The binder covers a patch on a NUDIX domain-containing protein from Niallia taxi where a helix runs beside an exposed β-strand, with a second strand and a short loop at the margin. The surface mixes charged side chains with leucines, and the strand presents backbone groups that are free to hydrogen-bond. The binder is a nanobody, and both chains are numbered sequentially, without an antibody numbering scheme.

The target sequence is MNEVFGEKVTNSHYCYRKDVYAVTLLEGKVMTVLNSHGHYFLPGGGVEVGESNLDCLAREVLEETGYTLEKAKYIGNASNYFTSLKNNPIHNDGYFYLTSIGECVQNPMETEYCMEWVDVKKSLSLLIHSHHVWAVKKAALKNL

The starting nanobody is EVQLVESGGGLVQAGGSLRLSCVASGIDFEEFSFAWYRQPPGNERDWVATILAKTTYYADSVKGRFTVSRDNAKNTLYLQMNSLEPEDTATYYCWDSNSKIWGQGTLVTVSS

Co-folded model of the target and the binder:
Amino acid sequence: MNEVFGEKVTNSHYCYRKDVYAVTLLEGKVMTVLNSHGHYFLPGGGVEVGESNLDCLAREVLEETGYTLEKAKYIGNASNYFTSLKNNPIHNDGYFYLTSIGECVQNPMETEYCMEWVDVKKSLSLLIHSHHVWAVKKAALKNL
Amino acid sequence: EVQLVESGGGLVQAGGSLRLSCVASGIDFEEFSFAWYRQPPGNERDWVATILAKTTYYADSVKGRFTVSRDNAKNTLYLQMNSLEPEDTATYYCWDSNSKIWGQGTLVTVSS
């Protein structure tokens, strides 16, 4: 079922983006990435040409965290309507996966992001996007 | 029940090529990764390569020389090893991330 978050502003032209995101849980923590503006996100990003959702997820997790992806089980779809840092109205159509990571095989490629393990309960207030919060709740606290 | 059976090891001269196979039964390839590890004589087991769906990952020491792949119709994982070096001498194991099961291993010996 598609969950919808954020408030769609009437008469705005929203830029559609299909993104995939990883919910990686380990010992009461969730894997996040922190950008240069202090915002917390789930690892993930937009699907490239010729790329499946799963291959995109594996690529984004590797680029952002340096880890291989061992498992990715689809857990749901949720959209978020927001205004980007560049002042663009965005419709983020997120596909969320419960994931396991394997080997750390490189340094993250993105120097502006920092991977961080965050206590699951704390992540619910730290993650900037509502559909990311929704996904963590669905994966970890399933009765919420 | 999950079983993993490696094959294709042997003696090969430096610069040569070899293809290893890992026949897997009782496996669902869609959601889980499979990996190749190797154990050089007298050393610990080292990671070599991983495949999840179409995405592949390689250790720096084998990047550009080794290719991991799979054939879903045959439930078989492959490791194509090119430009082999004496340092590649090891027992090679396949590993299934879902079951956490190792195969029995296949010995590769690279002579100079």

All the structures here are predicted, and every effect comes from a computed assessment of the interface, with nothing measured. Each candidate is built on the best design so far, which I call the reference, and is compared with it.

In the starting model, CDR1 meets the target strand backbone to backbone, binder E31 pairing with target A72 and binder S33 with target E70. Between them, binder F32 rests against target K71. CDR2 spans strand and helix: its L52 touches target L69, its K54 and T55 hydrogen-bond to target D55, and its Y57 lies over target L62 and T68 while bonding to the backbone of target L69. From CDR3, S97 and K100 engage target E70. Framework residue Y37 bonds to target E103, and framework W47 covers target T68, E103 and V105.

The first candidate changes T to L at position 55, in CDR2, and is disfavored by the calculation. The threonine bonds to target D55 through both its backbone and its hydroxyl, and leans on target A58. Leucine has no hydroxyl, and the model cannot place this binder reliably. The missing hydrogen bond may contribute, but without a dependable structure we cannot tell what the leucine does.

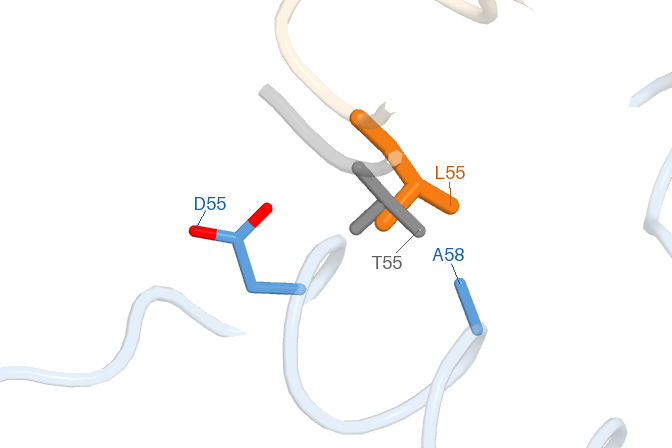
T to L at binder position 55 beside target D55 and A58, with the old side chain in gray, the new one in orange and target residues in blue. The close-ups each come from a single predicted structure, whose polar contacts are dashed; the text counts only contacts that most of the models share.

Changing L to K at position 52 together with T to H at position 55 gives a predicted loss. The docking becomes uncertain, so nothing can be said of what replaces the leucine's contact with target L69 or the threonine's bonds to target D55. A charged lysine is plausibly a poor neighbor for a target leucine, though its effect cannot be separated from that of the histidine.

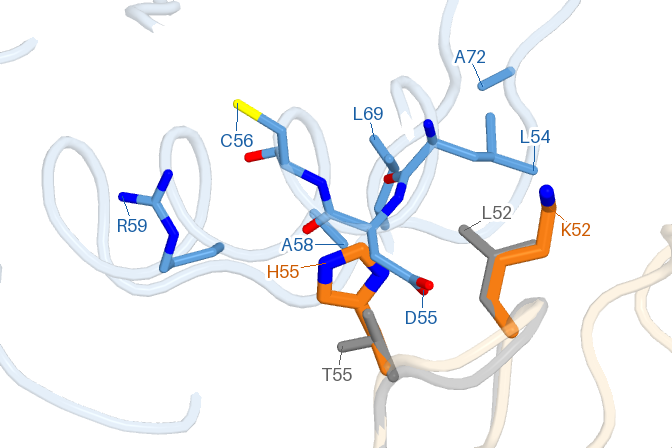
L to K at position 52 and T to H at position 55, overlaid on the reference pose near target L54, D55, A58 and L69.

With S to V at position 33, in CDR1, the calculation disfavors the candidate. The serine sits against target E70 and pairs with its backbone, whereas the valine version has no well-defined binding mode. Valine keeps the same backbone groups, so I suspect its branched side chain hinders the close approach that pairing requires.

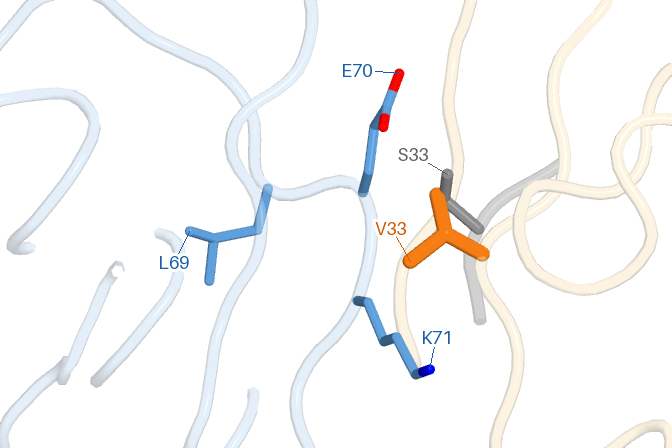
S to V at position 33, with target L69, E70 and K71.

A predicted loss follows from L to A at position 52. The leucine reaches target L69, and once it is trimmed to a methyl group the model no longer settles on an arrangement of the two proteins. Since this change stands alone, it suggests that nonpolar bulk here helps seat CDR2.

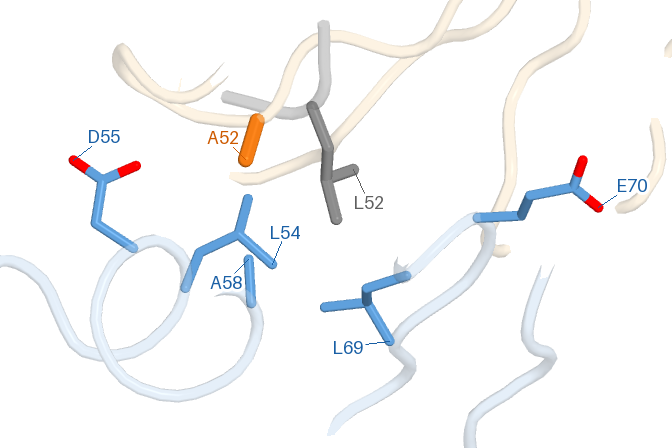
L to A at position 52, near target L54, A58 and L69.

Next comes F to Q at position 32, in CDR1, and the calculation is essentially indifferent. The ring's contact with target K71 gives way to a glancing one between glutamine and target E70. Binder E31 loses its backbone bond to target A72 and its contact with target K73, while binder N98 picks up a hydrogen bond to target K71. These shifts may roughly cancel, and the starting design remains the reference.

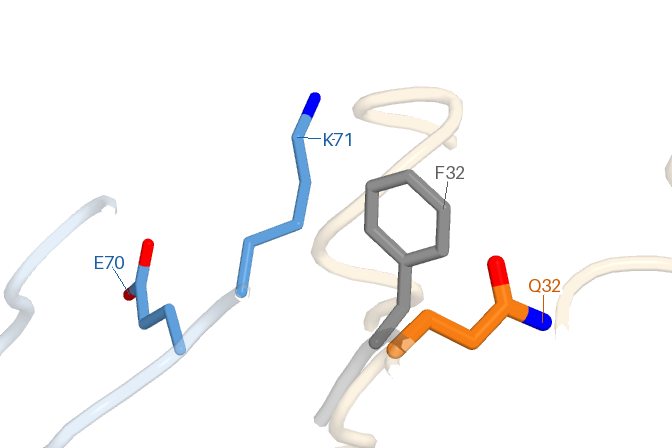
F to Q at position 32, beside target E70 and K71.

F to H at position 32 is disfavored by the calculation. Histidine offers a smaller, more polar ring in place of the one lying against target K71, and the complex is no longer predicted with confidence. Polarity alone is an unlikely cause, given that glutamine is tolerated, and the contacts offer no better explanation.

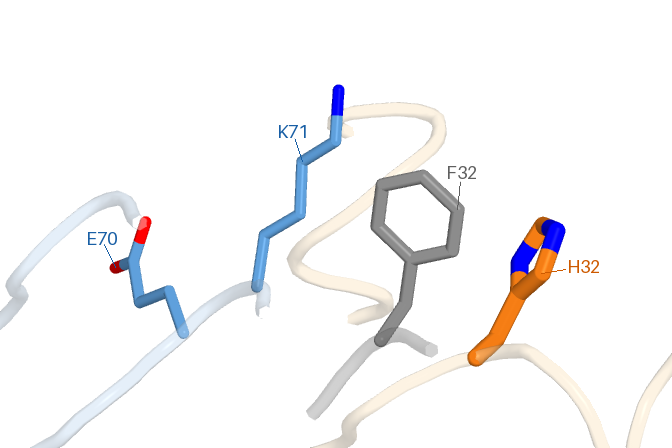
F to H at position 32, superimposed on the reference pose with target E70 and K71.

Pairing K to N at position 54 with T to V at position 55 produces a large predicted gain. Both CDR2 residues give up their hydrogen bonds to target D55. The asparagine makes no persistent contact, while the valine nestles against target L54 and A58. Valine has nearly the shape of threonine, with a methyl for the hydroxyl, so it may better suit this nonpolar part of the helix. Evidently the threonine's hydrogen bond is dispensable in this setting, which leaves the earlier leucine result unexplained. Neither change can be credited alone, and both are carried into the new reference.

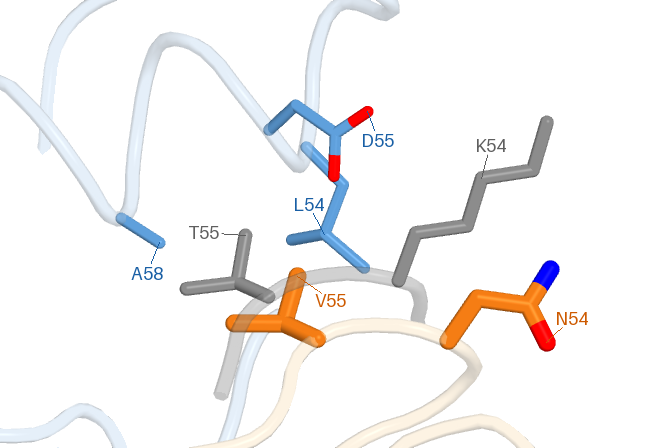
K to N at position 54 and T to V at position 55, facing target L54, D55 and A58.

On that background, F to L at position 32 is strongly disfavored. Where the ring lies against target K71, leucine only brushes that residue and target E70, and binder E31 again lets go of target A72 and K73. The glutamine candidate lost the same E31 contacts at no evident cost, but it gained a hydrogen bond elsewhere. The lack of such compensation may matter here, although the two candidates start from different references.

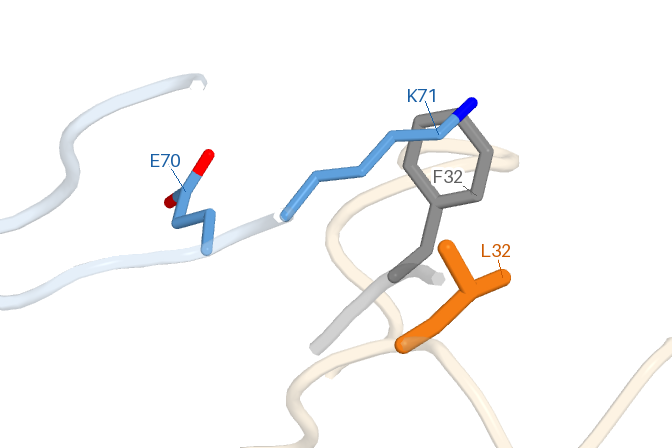
F to L at position 32, next to target E70 and K71.

Removing the side chain altogether, F to G at position 32, brings neither a predicted gain nor a loss. Glycine hardly reaches target E70 and K71, and binder S97 loses its bond to the backbone of target E70, but the E31 pairing survives. The ring's contact with target K71 therefore seems optional, and what a substitution does to the surrounding loop may count for more. The reference keeps its phenylalanine.

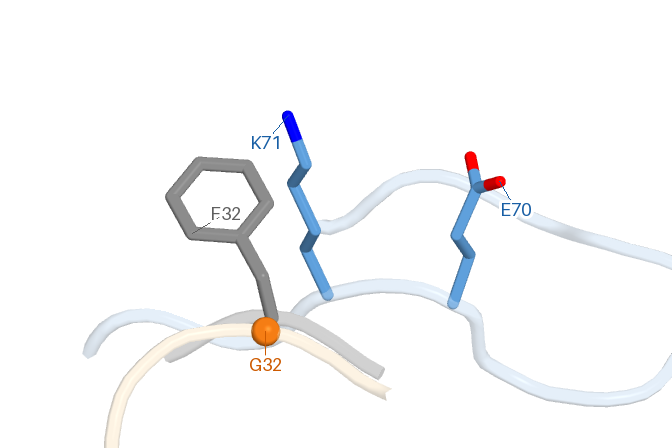
F to G at position 32, shown with target E70 and K71.

The combination of S to N at position 33 and S to T at position 97 comes out as a large predicted loss. In the reference, both serines, one from CDR1 and one from CDR3, sit against target E70 and hydrogen-bond to its backbone. The replacements remain polar but are bulkier, and the model finds no convincing placement. Crowding around target E70 is a reasonable guess, with either change or both responsible.

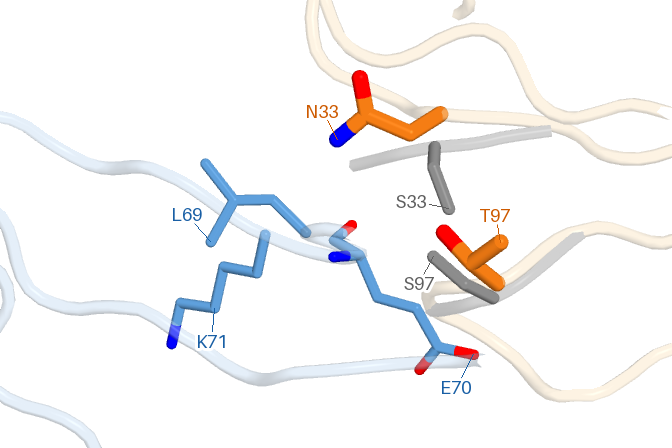
S to N at position 33 and S to T at position 97, laid onto the reference pose beside target L69, E70 and K71.

The calculation also strongly disfavors S to F at position 33. An aromatic ring replaces the small residue tucked against the backbone of target E70, and the docking is again unresolved. Taken with the valine result, this points to a shortage of room where the two backbones meet.

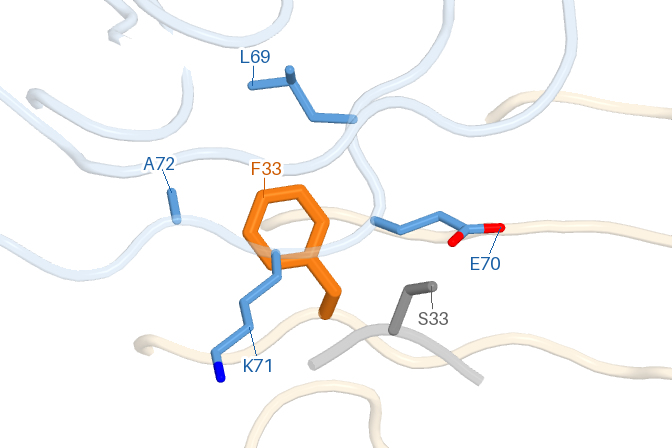
S to F at position 33, along the target strand from L69 to A72.

Y to L at position 57, in CDR2, gives a large predicted loss. The tyrosine lies over target T68 and extends its hydroxyl to the backbone of target L69. Leucine can supply neither the flat ring nor that bond, and no trustworthy complex emerges. Shape and hydrogen bonding change together, so either could be the cause.

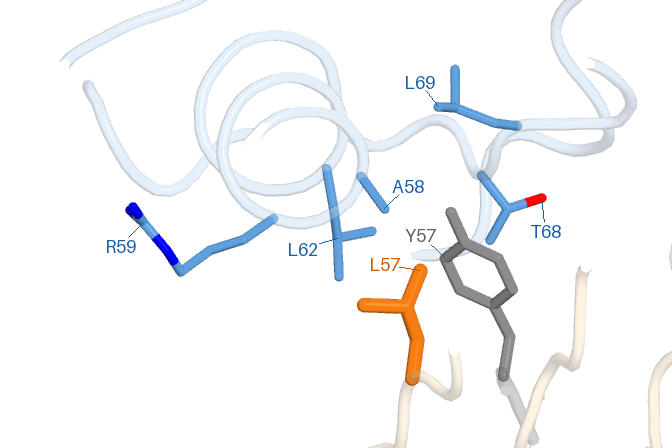
Y to L at position 57, among target L62, T68 and L69.

L to F at position 52 is favored by the calculation. The leucine in the reference touches target L54 and L69. Phenylalanine retains these and spreads to target A58, E70, K71 and A72, bridging helix and strand. Binder N54 now sits against target D55 and bonds to it through backbone and side chain. In exchange, binder V55 leaves target L54, and binder S33 loses an additional bond to target E70 while keeping its backbone pairing. Better filling of the groove is the likely benefit, consistent with the loss on shrinking this residue to alanine. F52 joins the reference.

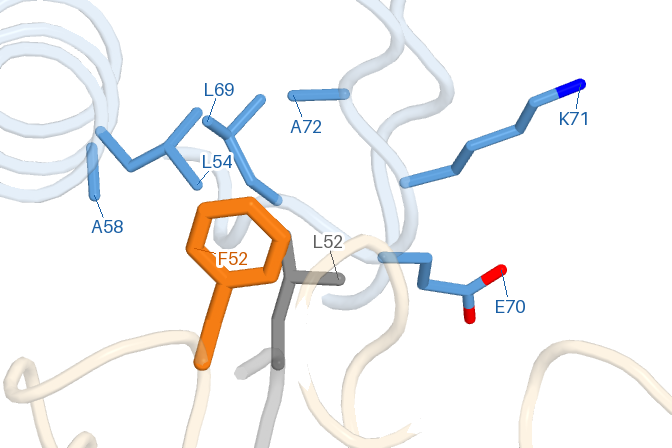
L to F at position 52, between target L54 and A58 and the strand from L69 to A72.

Making F to Y at position 32 along with S to G at position 97 leaves the prediction about level. Tyrosine rests on target K71 much as phenylalanine does. Glycine gives up the serine's bond to the backbone of target E70 and only skims that residue, and binder Y57 loses its bond to target L69. Those bonds appear expendable here, unless the new tyrosine offsets their loss. Neither change is kept.

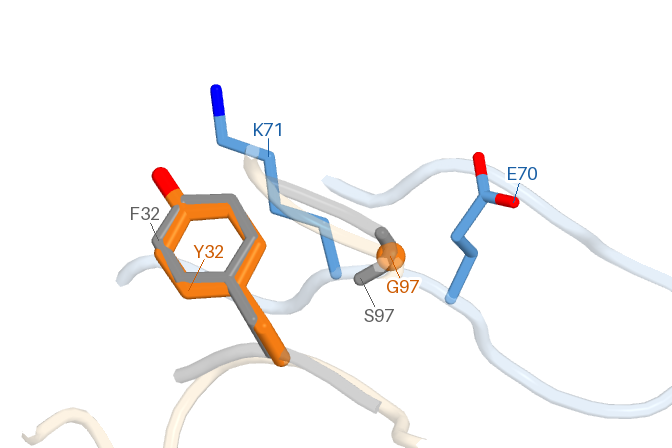
F to Y at position 32 and S to G at position 97, around target E70 and K71.

V to F at position 55 yields a predicted gain. The valine contacts target D55 and A58, while the ring reaches farther along the helix to cover target A58, R59 and L62. Binder Y37 also settles against target E103, although binder F52 withdraws from target A58 and binder N54 keeps only its backbone bond to target D55. The ring probably benefits from burying target L62 and the aliphatic stretch of target R59. Bulk alone thus seems not to explain the earlier leucine loss, which arose with different neighbors at binder positions 52 and 54. This candidate becomes the reference.

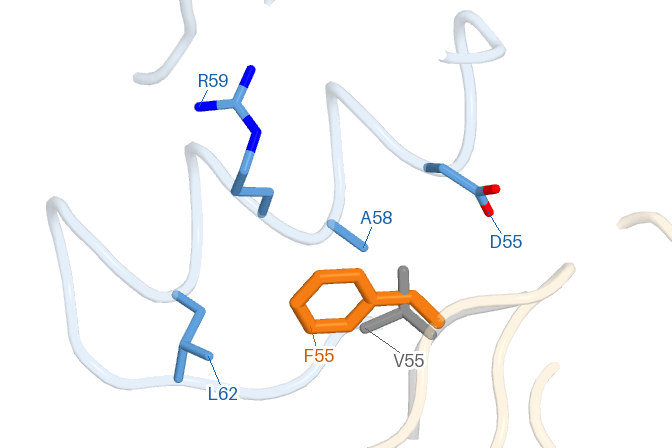
V to F at position 55, against target D55, A58, R59 and L62.

With Y to W at position 57, the predicted loss is large. Tryptophan preserves the contacts with target L62 and T68 and also lies against target A58 and L69, but it does not make the tyrosine's bond to the backbone of target L69. Binder N54 regains a side-chain bond to target D55, and binder Y37 fits less closely to target E103. The missing backbone bond may be part of the problem, yet an earlier candidate lost it without penalty, so the fit of the larger ring probably matters too.

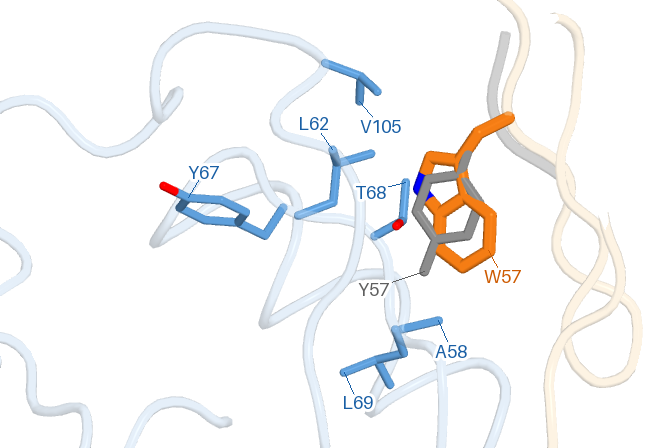
Y to W at position 57, surrounded by target A58, L62, T68 and L69.

F to N at position 32 combined with S to K at position 33 is heavily disfavored by the calculation. The original pair touches target K71 and pairs with the backbone of target E70, and the altered CDR1 leaves the binder without a credible position. One might expect lysine to suit the nearby glutamate, but no such benefit appears. The result agrees with the other enlargements at position 33, though the asparagine may share responsibility.

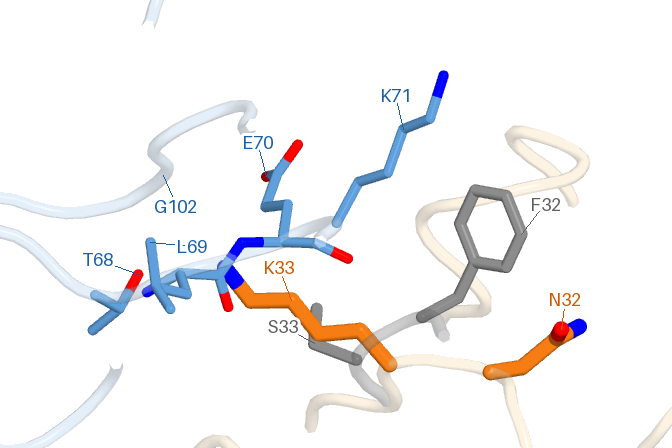
F to N at position 32 and S to K at position 33, placed on the reference pose near target L69, E70 and K71.

E to D at position 30, in CDR1, makes no appreciable difference to the calculation. Both acids have only marginal contact with target L54, and shortening a peripheral side chain while keeping its charge would be expected to do little. The reference retains E30.

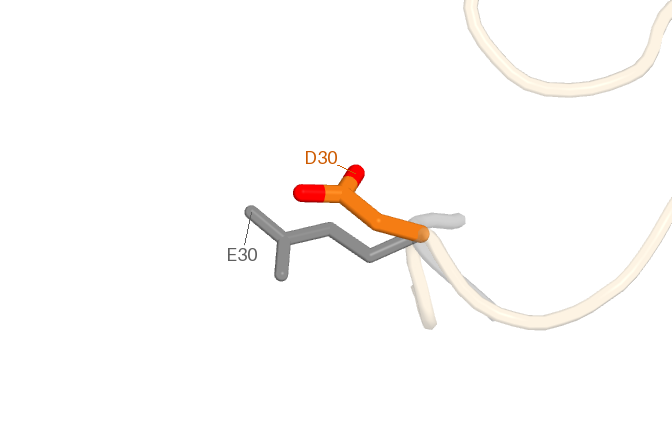
E to D at position 30, with no target residue near enough to be drawn.

The best design overall carries F52, N54 and F55, all in CDR2. It has a confidently modelled interface and represents a large predicted gain over the start.

Its sequence is EVQLVESGGGLVQAGGSLRLSCVASGIDFEEFSFAWYRQPPGNERDWVATIFANFTYYADSVKGRFTVSRDNAKNTLYLQMNSLEPEDTATYYCWDSNSKIWGQGTLVTVSS

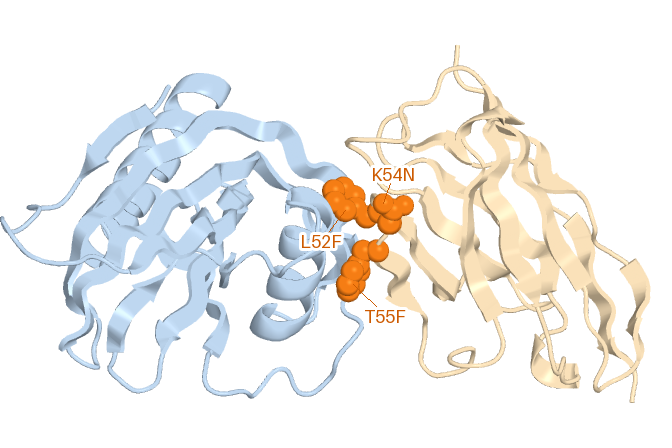
The whole final complex, with the target in pale blue, the binder in pale orange and the side chains that differ from the start as orange spheres.

For this target, the predictions favor a binder that pairs closely with the exposed strand and lays aromatic rings over the neighboring helix. Phenylalanine at binder position 52 fills the groove between target L54 and the strand from L69 to A72, where alanine does worse than leucine. Phenylalanine at binder position 55 covers target A58, R59 and L62, with the caution that a nonpolar residue is not enough in every background. Binder N54 accompanies these rings and bonds to target D55 through its backbone, but its own contribution is never isolated. Binder position 57 is best left as tyrosine, lying over target L62 and T68 and reaching the backbone of target L69, since both leucine and tryptophan bring large predicted losses.

Along the strand, the calculation favors keeping the backbone pairing of binder E31 and S33 with target A72 and E70, and avoiding anything larger than serine at position 33. Position 32 follows no simple rule: phenylalanine serves, glycine and glutamine are tolerated, and leucine and histidine are disfavored. Binder position 30 accepts either acid, and S97 can give way to glycine, at least alongside Y32. Binder Y37 and W47 beside target E103 and V105, and binder W95 against target E70, complete the modelled interface, but what those positions prefer remains untested.